# A minibinder for a helix and strand edge of an archaeal nucleotidyltransferase domain

The surface covered by this binder consisted mainly of a helix and the exposed edge of a neighbouring β-strand. The helix was basic near its start, with nonpolar and acidic side chains further along, while the strand offered backbone hydrogen bonds beside a cluster of aspartates. The target was a nucleotidyltransferase domain-containing protein from Archaea.

Target sequence: MSKRKTSTISIKQMLEEIKTRLVSTFDPKKIILFGSYAWGDPREASDLDLYIIMKSADPPHRRTVKVVDILWDLLEEQDMDILVVTPEELETQLHKGDPFVKEIIERGEILYERDNE

Starting binder sequence: MNFFNYYIVRIKKDTRDLLFELRRRMEEKFGDSASEEEIIDALEVIIFAVQQSKDKDEAKEILREFIEALQ

Modelled complex:
Amino acid sequence: MSKRKTSTISIKQMLEEIKTRLVSTFDPKKIILFGSYAWGDPREASDLDLYIIMKSADPPHRRTVKVVDILWDLLEEQDMDILVVTPEELETQLHKGDPFVKEIIERGEILYERDNE
Amino acid sequence: MNFFNYYIVRIKKDTRDLLFELRRRMEEKFGDSASEEEIIDALEVIIFAVQQSKDKDEAKEILREFIEALQ
Repeated sequence: MSKRKTSTISIKQMLEEIKTRLVSTFDPKKIILFGSYAWGDPREASDLDLYIIMKSADPPHRRTVKVVDILWDLLEEQDMDILVVTPEELETQLHKGDPFVKEIIERGEILYERDNE
Repeated sequence: MNFFNYYIVRIKKDTRDLLFELRRRMEEKFGDSASEEEIIDALEVIIFAVQQSKDKDEAKEILREFIEALQ
């Protein structure tokens, strides 16, 4: 019986694959890694926490499910928390001083940012 | 913060296997007759129900009920 880990490829390889799929499918403005993999001890972290900023006409739950669908096979290997916001929603959250969003923006690791946005 | 439009989908080991089993059964049962949008519609309902659960045990029961409904 093989020893199971939450990722059989490196986390770095996993993040590159996530970035590639999301960029090619959704053309996001920004992808941010937050939580323990970004600012905690990766050895104790079990989840990849992803904050994705993209234009969308879908309500929050539907656009997030579309992202889950694109990443489906990766989710078999790795627990993830996925949050998808529009630029307008981000601006609103920041104006209201949302401490959760503020921490993600201030402490998160930017995995991808569109050059002219 | 209850009315902010952001929404976190948490796919965790405790419910992941059941969610993957449910999708596999949906694809087996409806494969060629279901469009990609119909699969997304179904996943949206299922994931929303799981996210509204109080704890992981209730989430697992919800997933098992969906799986039973496909039999």

The 71-residue binder paired a short strand with the target's strand and laid its first two helices against the target's helix. All structures here were predicted, and all changes in binding were computed from them rather than measured. Every replacement was made in the binder, and each mutant was built from, and compared with, the best design so far.

## The paired strands and the target helix

The first mutant combined M1Q, I8R, I11V and R23Y, and was predicted to weaken binding greatly. On the binder's strand, Ile8 had rested against target Asp81, Leu83 and Phe100, and Ile11 against target Leu75. Binder Met1 had touched target Pro99, while Arg23 in the first helix had formed a salt bridge with target Asp69. The mutant could not be placed reliably, and no single replacement could be blamed.

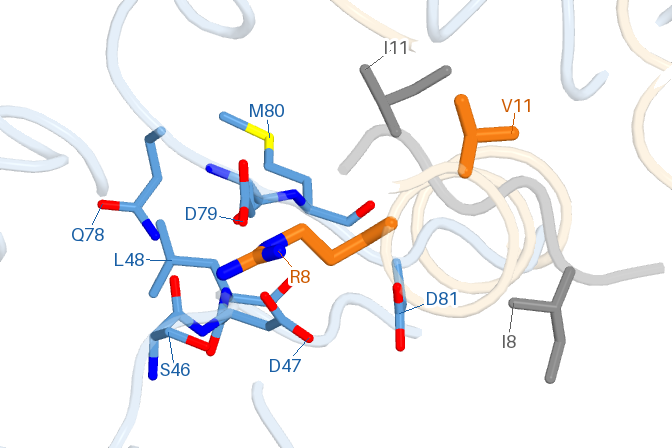
I8R and I11V are overlaid on the earlier pose near target Asp79, Met80 and Asp81, with old side chains gray, new ones orange and target residues blue. The close-ups each come from a single predicted structure, whose polar contacts are dashed; the discussion ignores those that don't recur across predictions.

With I11E, K12M, K13R and E44I, predicted affinity was far lower. These put a charge at the binder's nonpolar position 11 and removed the charges that had linked binder Lys12 to target Asp47 and Asp81, and binder Glu44 to target Arg62. Any of these could have hurt, but there was no dependable structure to inspect.

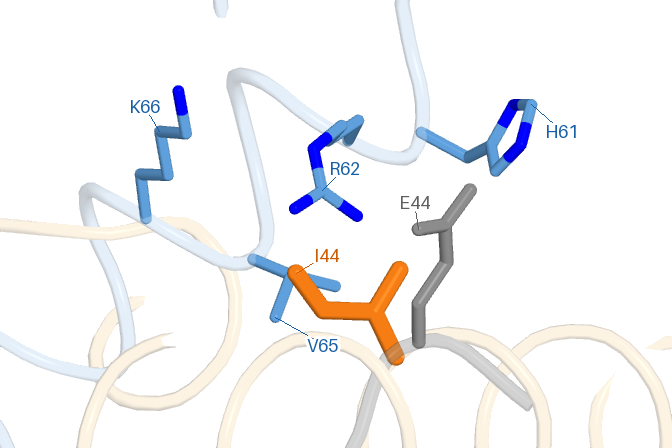
E44I is superimposed on the earlier pose beside target His61, Arg62, Val65 and Lys66.

E44Q alone had a strongly negative predicted effect. Glu44, in the binder's second helix, had lain against target His61 and paired with target Arg62. Glutamine is nearly the same size but neutral, and with it the binding mode became uncertain. This suggested that the negative charge facing the arginine mattered.

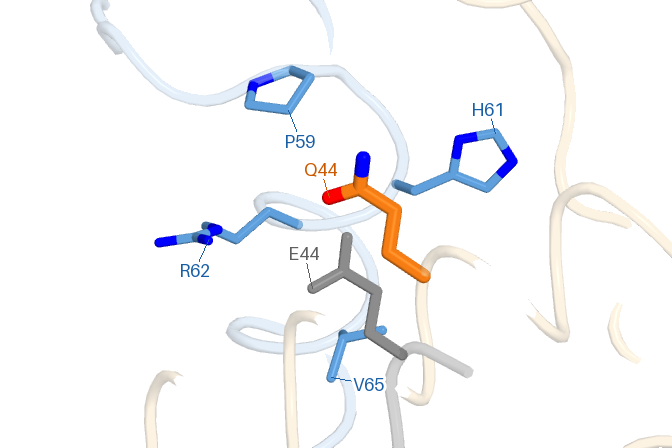
E44Q is shown with target His61, Arg62 and Val65.

The mutant carrying N5S, R10M, R16A and R23H was expected to be a much weaker binder. Binder Asn5 had made no lasting contact, but Arg10, Arg16 and Arg23 had formed salt bridges with target Asp81, Asp79 and Asp69, respectively. Stripping arginines from a face that met so much acid was a plausible cause, although no trustworthy complex emerged.

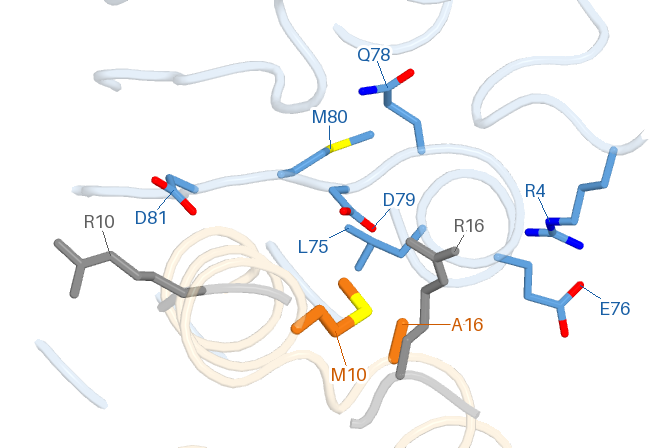
R16A and R10M are laid onto the earlier pose near target Leu75, Asp79 and Asp81.

After R16N, F20H, D41Y and E44D, the modelled interface deteriorated sharply. The binder gave up the charges that had paired Arg16 with target Asp79 and Asp41 with target Arg62, and its position 20 became more polar. Aspartate at binder position 44 kept the charge with less reach, but with the placement unresolved and other changes present, its own cost was unknown.

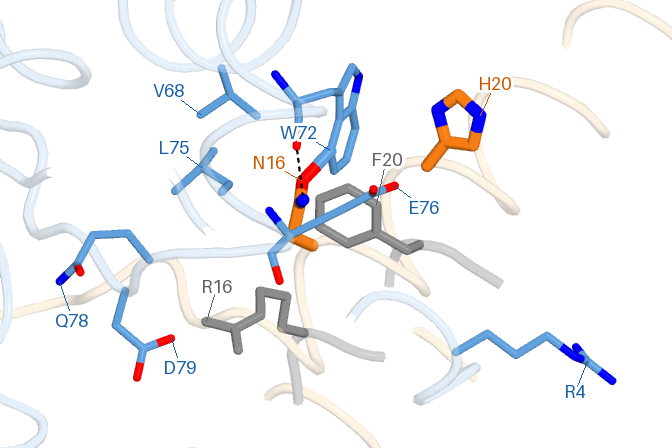
R16N and F20H appear with target Trp72, Leu75, Glu76 and Asp79.

F20L, in the first helix, was predicted to strengthen binding. The phenylalanine had contacted target Trp72, Leu75 and Glu76, whereas leucine touched only Trp72. Elsewhere, binder Ile11 reached target Val68 and binder Glu37 gained a salt bridge to target Lys66, although binder Lys12 lost its salt bridges. A smaller nonpolar side chain may have let the helices settle more comfortably. F20L was carried forward.

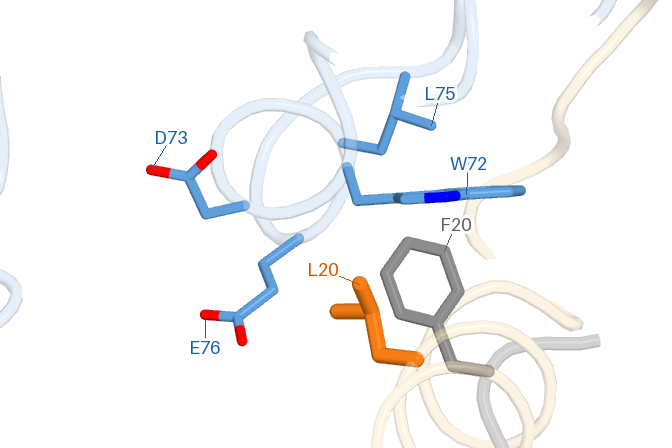
F20L is shown beside target Trp72, Leu75 and Glu76.

## The binder's N-terminal loop

For Y7N, predicted affinity fell far below that of the best design so far. The tyrosine, just ahead of the binder's strand, had spread across target Pro60, His61 and Thr64, while asparagine reached only Pro60. Binder Tyr6 picked up a hydrogen bond to target Asp98, but in this version of the loop that apparently did not make up for the missing ring.

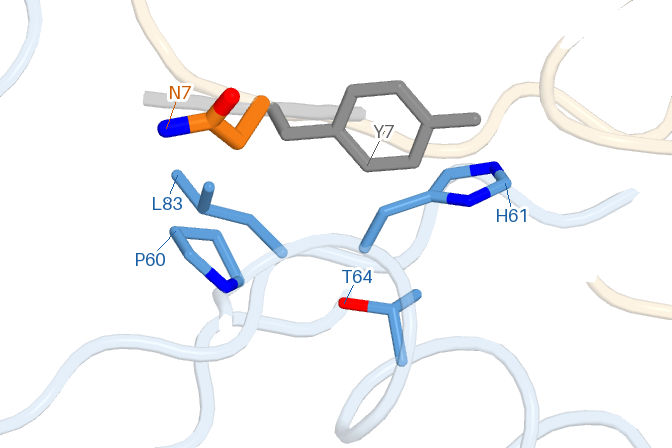
Y7N is drawn with target Pro60, His61 and Thr64.

Together, Y7W, R23N, E44A and I47A were predicted to weaken binding severely. The ring at binder position 7 grew, the charges facing target Asp69 and Arg62 from positions 23 and 44 disappeared, and binder Ile47, which had touched target Val65, was cut short. No reliable arrangement was found. Losing Glu44 was a likely contributor, given E44Q.

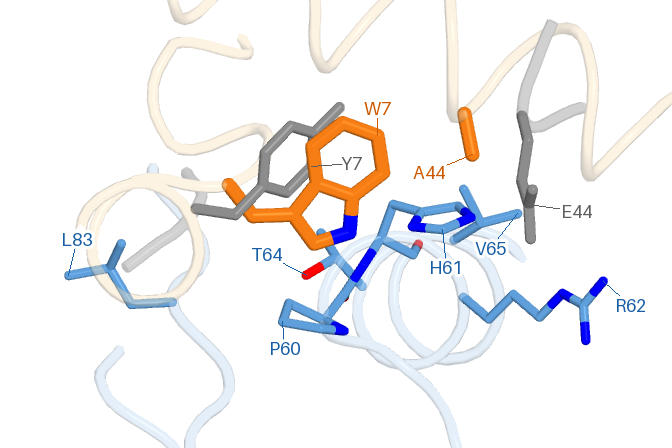
Y7W and E44A are shown near target Pro60, His61, Arg62 and Val65.

With Y6P, Y7N, L20I and E37D, the modelled interface improved. Binder Tyr6 had lain on target Leu83, Phe100 and Val101; proline instead sat against target Pro60 and His61, with a backbone hydrogen bond to the latter. Binder Asn7 now hydrogen-bonded to target Thr64, Glu89 and the backbone of Val84. Binder Ile20 touched target Glu76 in place of Trp72, and binder Asp37 kept the salt bridge to target Arg62 but not to Lys66.

Y7N thus behaved quite differently in new company. Proline restricts the backbone and may have steered the asparagine towards polar partners, though this mutant did not isolate that effect. All four replacements were kept.

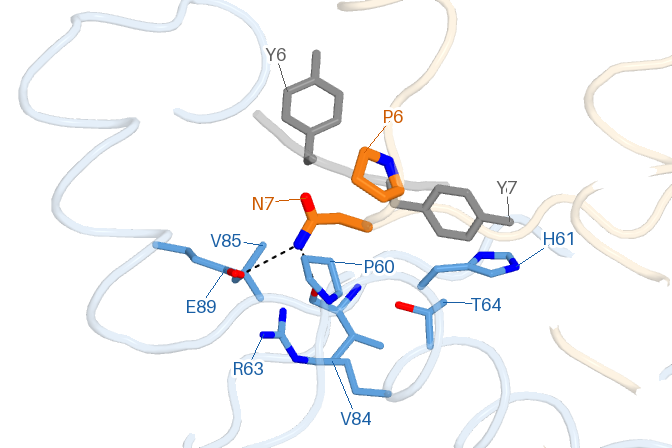
Y7N and Y6P appear among target Pro60, His61, Thr64, Val84 and Glu89.

## The second helix and the centre of the interface

The predicted effect of E44A was strongly negative. Alanine still touched target Val65, but lost the glutamate's salt bridge to target Arg62 and its hydrogen bond with target His61. Binder Pro6 also came away from target Pro60 and His61, suggesting that the loop depended partly on Glu44 holding this end of the helix.

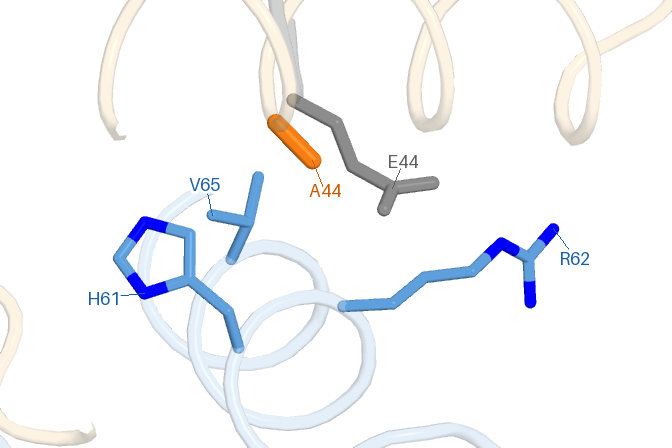
E44A is shown facing target His61, Arg62 and Val65.

Pairing E44A with Q71D also gave a much lower predicted affinity. The binder shifted, its Ala44 touching target Arg62 without a salt bridge, and its Pro6 again let go. The binder's C-terminal position 71 made no persistent contact as either residue, so the added acid seemed to be no substitute for the one removed.

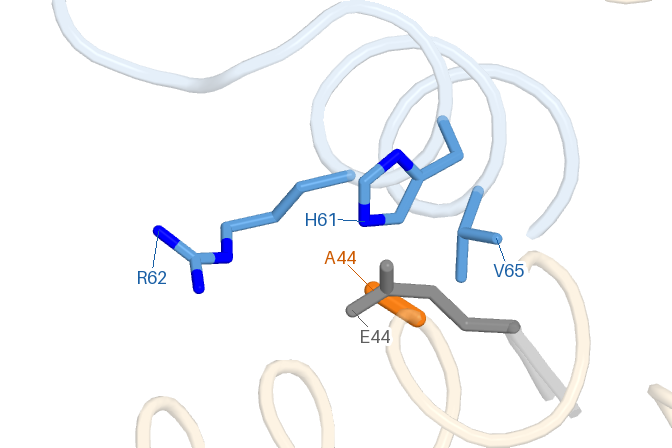
E44A in this double mutant is drawn with target His61, Arg62 and Val65.

The mutant with I39F and D57E was expected to bind far more weakly. Neither binder position had engaged the target steadily; afterwards Phe39 only grazed target Asp69, and Glu57 in the third helix remained uninvolved. Binder Pro6 lost its hold on target Pro60 and His61, perhaps indirectly, but the local contacts did not explain so large a change.

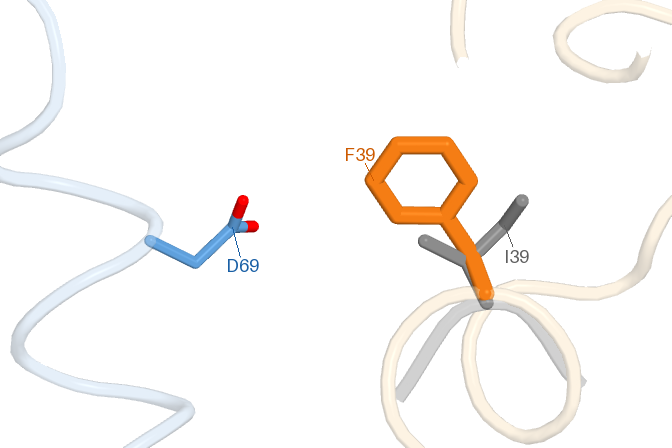
I39F is shown next to target Asp69.

V9M made the modelled interface much worse. From the binder's strand, valine had fitted against target Thr64 and Val68 while its backbone paired with target Ile82. Methionine left the complex poorly defined. A short, β-branched residue suits a strand, and the longer chain probably did not fit against the target helix.

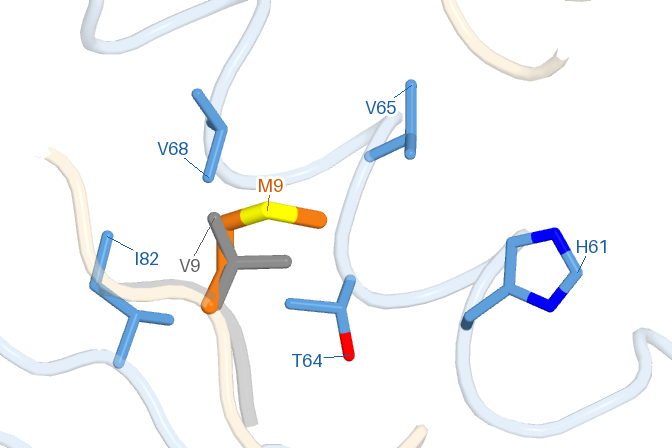
V9M appears with target Thr64, Val68 and Ile82.

E44F with F48Y was predicted to weaken binding substantially. Binder Phe48 had only brushed target His61, whereas a phenylalanine at position 44 could not reproduce the salt bridge to target Arg62. The mutant had no convincing placement, but the earlier single replacements made E44F the likelier cause.

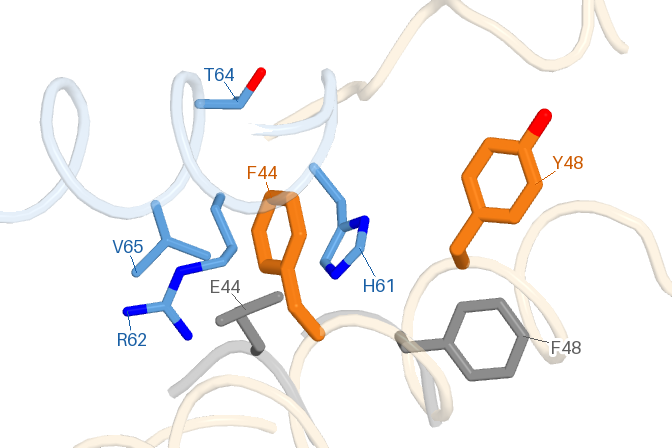
E44F and F48Y are shown near target His61, Arg62 and Val65.

For I8K, K12D, I40L and E44F, predicted affinity dropped steeply. Besides losing Glu44, the binder now had an acid where Lys12 had paired with target Asp47 and Asp81. It also changed Ile8, which had touched target Leu83, and Ile40, which had nestled among target Arg62, Val65, Lys66 and Asp69. Charge repulsion was plausible, but the new contacts could not be established.

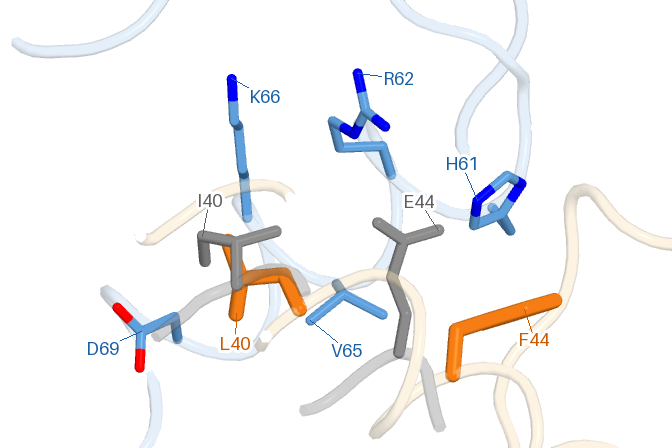
E44F and I40L are drawn along target Arg62, Val65, Lys66 and Asp69.

## The acidic strand edge and its surroundings

M1Q together with I8R had a positive predicted effect. Binder position 1 had no stable contact before or after. Arg8 kept the isoleucine's contact with target Leu83 and added a salt bridge to target Asp81. Arginine's aliphatic stem and charged tip suit such a mixed patch, making it the likelier contributor, though it was not tested alone. Both replacements were carried forward. Both had also been in the first mutant, whose result may therefore have reflected I11V, R23Y or the different background.

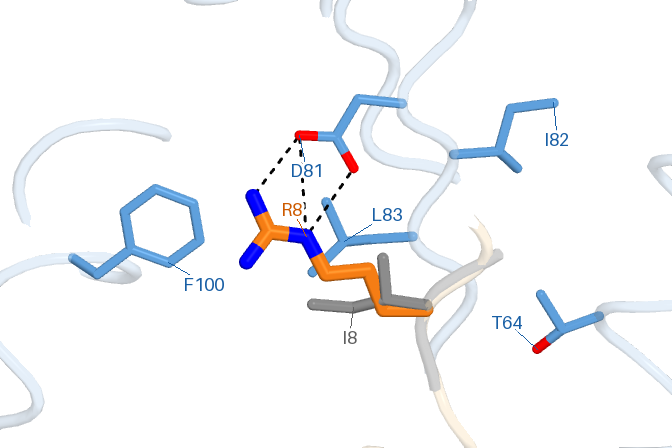
I8R is shown with target Asp81, Leu83 and Phe100.

Combining P6A, R8M, I40V and D41G was expected to give a far weaker binder. Binder Ala6 lost the proline's contacts, and its neighbour Asn7 stopped bonding to target Val84. Binder Met8 touched target Phe34, Asp81 and Leu83 but offered no salt bridge. In the second helix, Val40 reached only target Val65 and Lys66, and Gly41 could not pair with target Arg62. The cost may have been spread over several sites.

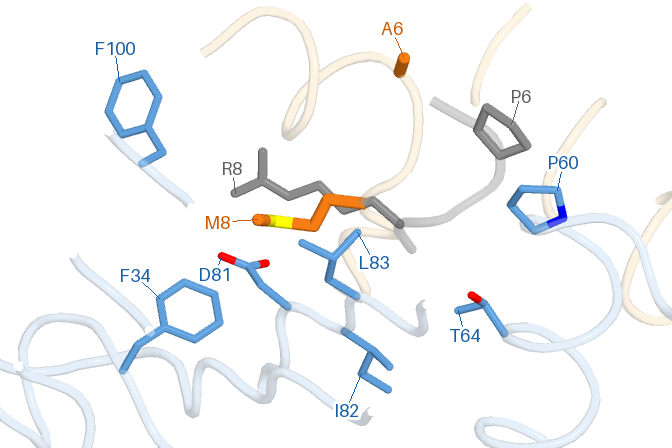
R8M and P6A appear with target Phe34, Pro60, Asp81 and Leu83.

K13F and A34M, both in loops, lowered predicted affinity. Binder position 13 kept its backbone hydrogen bond to target Asp79, and position 34 stayed out of steady contact. Binder Pro6 lost its hydrogen bond to target Thr64. Removing a positive charge near an acidic loop might have mattered, but the contacts gave no clear answer.

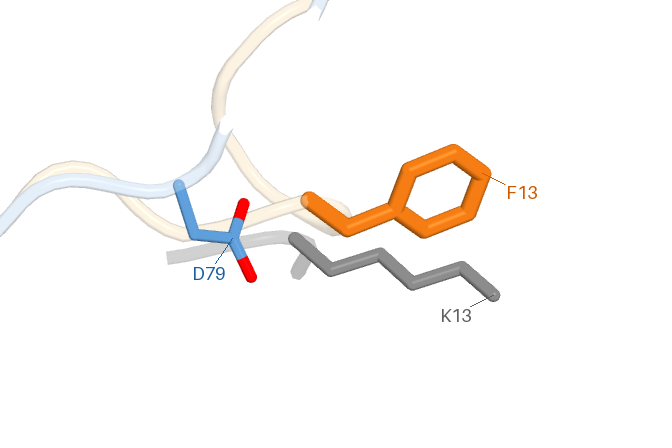
K13F is shown beside target Asp79.

With K13R and I40V, the modelled interface deteriorated. Binder Arg13 preserved both the charge and the backbone bond to target Asp79, and binder Arg10 gained a salt bridge to target Asp47. Binder Val40, however, kept target Arg62 and Lys66 while losing Val65 and Asp69. Looser packing by the smaller side chain seemed the more likely explanation.

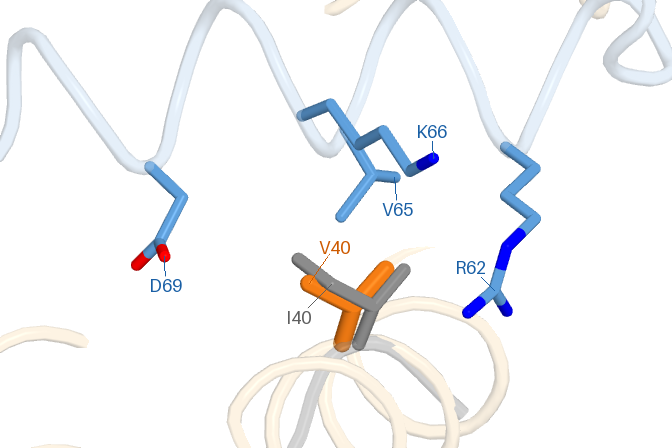
I40V is drawn against target Arg62, Val65, Lys66 and Asp69.

## The whole interface

The best design overall carried M1Q, Y6P, Y7N, I8R, F20I (by way of leucine) and E37D. Its interface was modelled with confidence, and its predicted affinity was far higher than that of the starting design.

Final binder sequence: QNFFNPNRVRIKKDTRDLLIELRRRMEEKFGDSASEDEIIDALEVIIFAVQQSKDKDEAKEILREFIEALQ

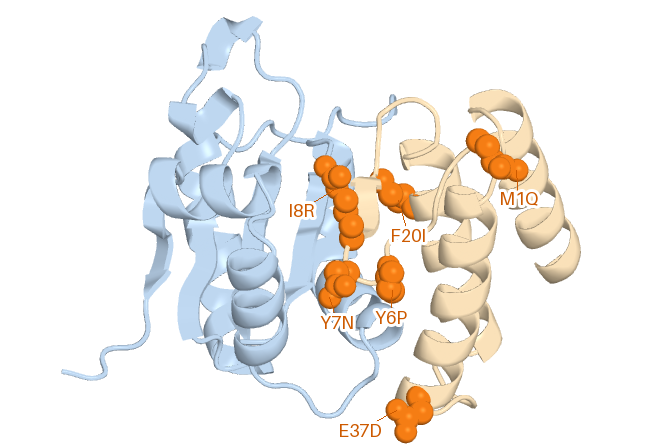
The final complex is shown with the target pale blue, the binder pale orange and the side chains that differ from the start as orange spheres.

The predictions favored a binder that extended the target's sheet and matched the charges on either side. Binder Val9 and Ile11 paired with the backbone of target Ile82 and Met80 while laying branched, nonpolar side chains against the helix. Binder acids at 37, 41 and 44 surrounded target Arg62, with the clearest evidence for Glu44. Binder Arg8, Lys12, Arg16, Arg23 and Arg24 met target Asp81, Asp47, Asp79, Asp69 and Glu76, respectively.

They also favored an aliphatic residue at binder position 20, Pro6 and Asn7 together in the loop and, less certainly, isoleucine at 40. They argued against neutralizing Glu44, putting methionine at 9 or introducing Asn7 on its own. On the evidence of combined replacements, they also disfavored removing the positive charges that faced the target's aspartates.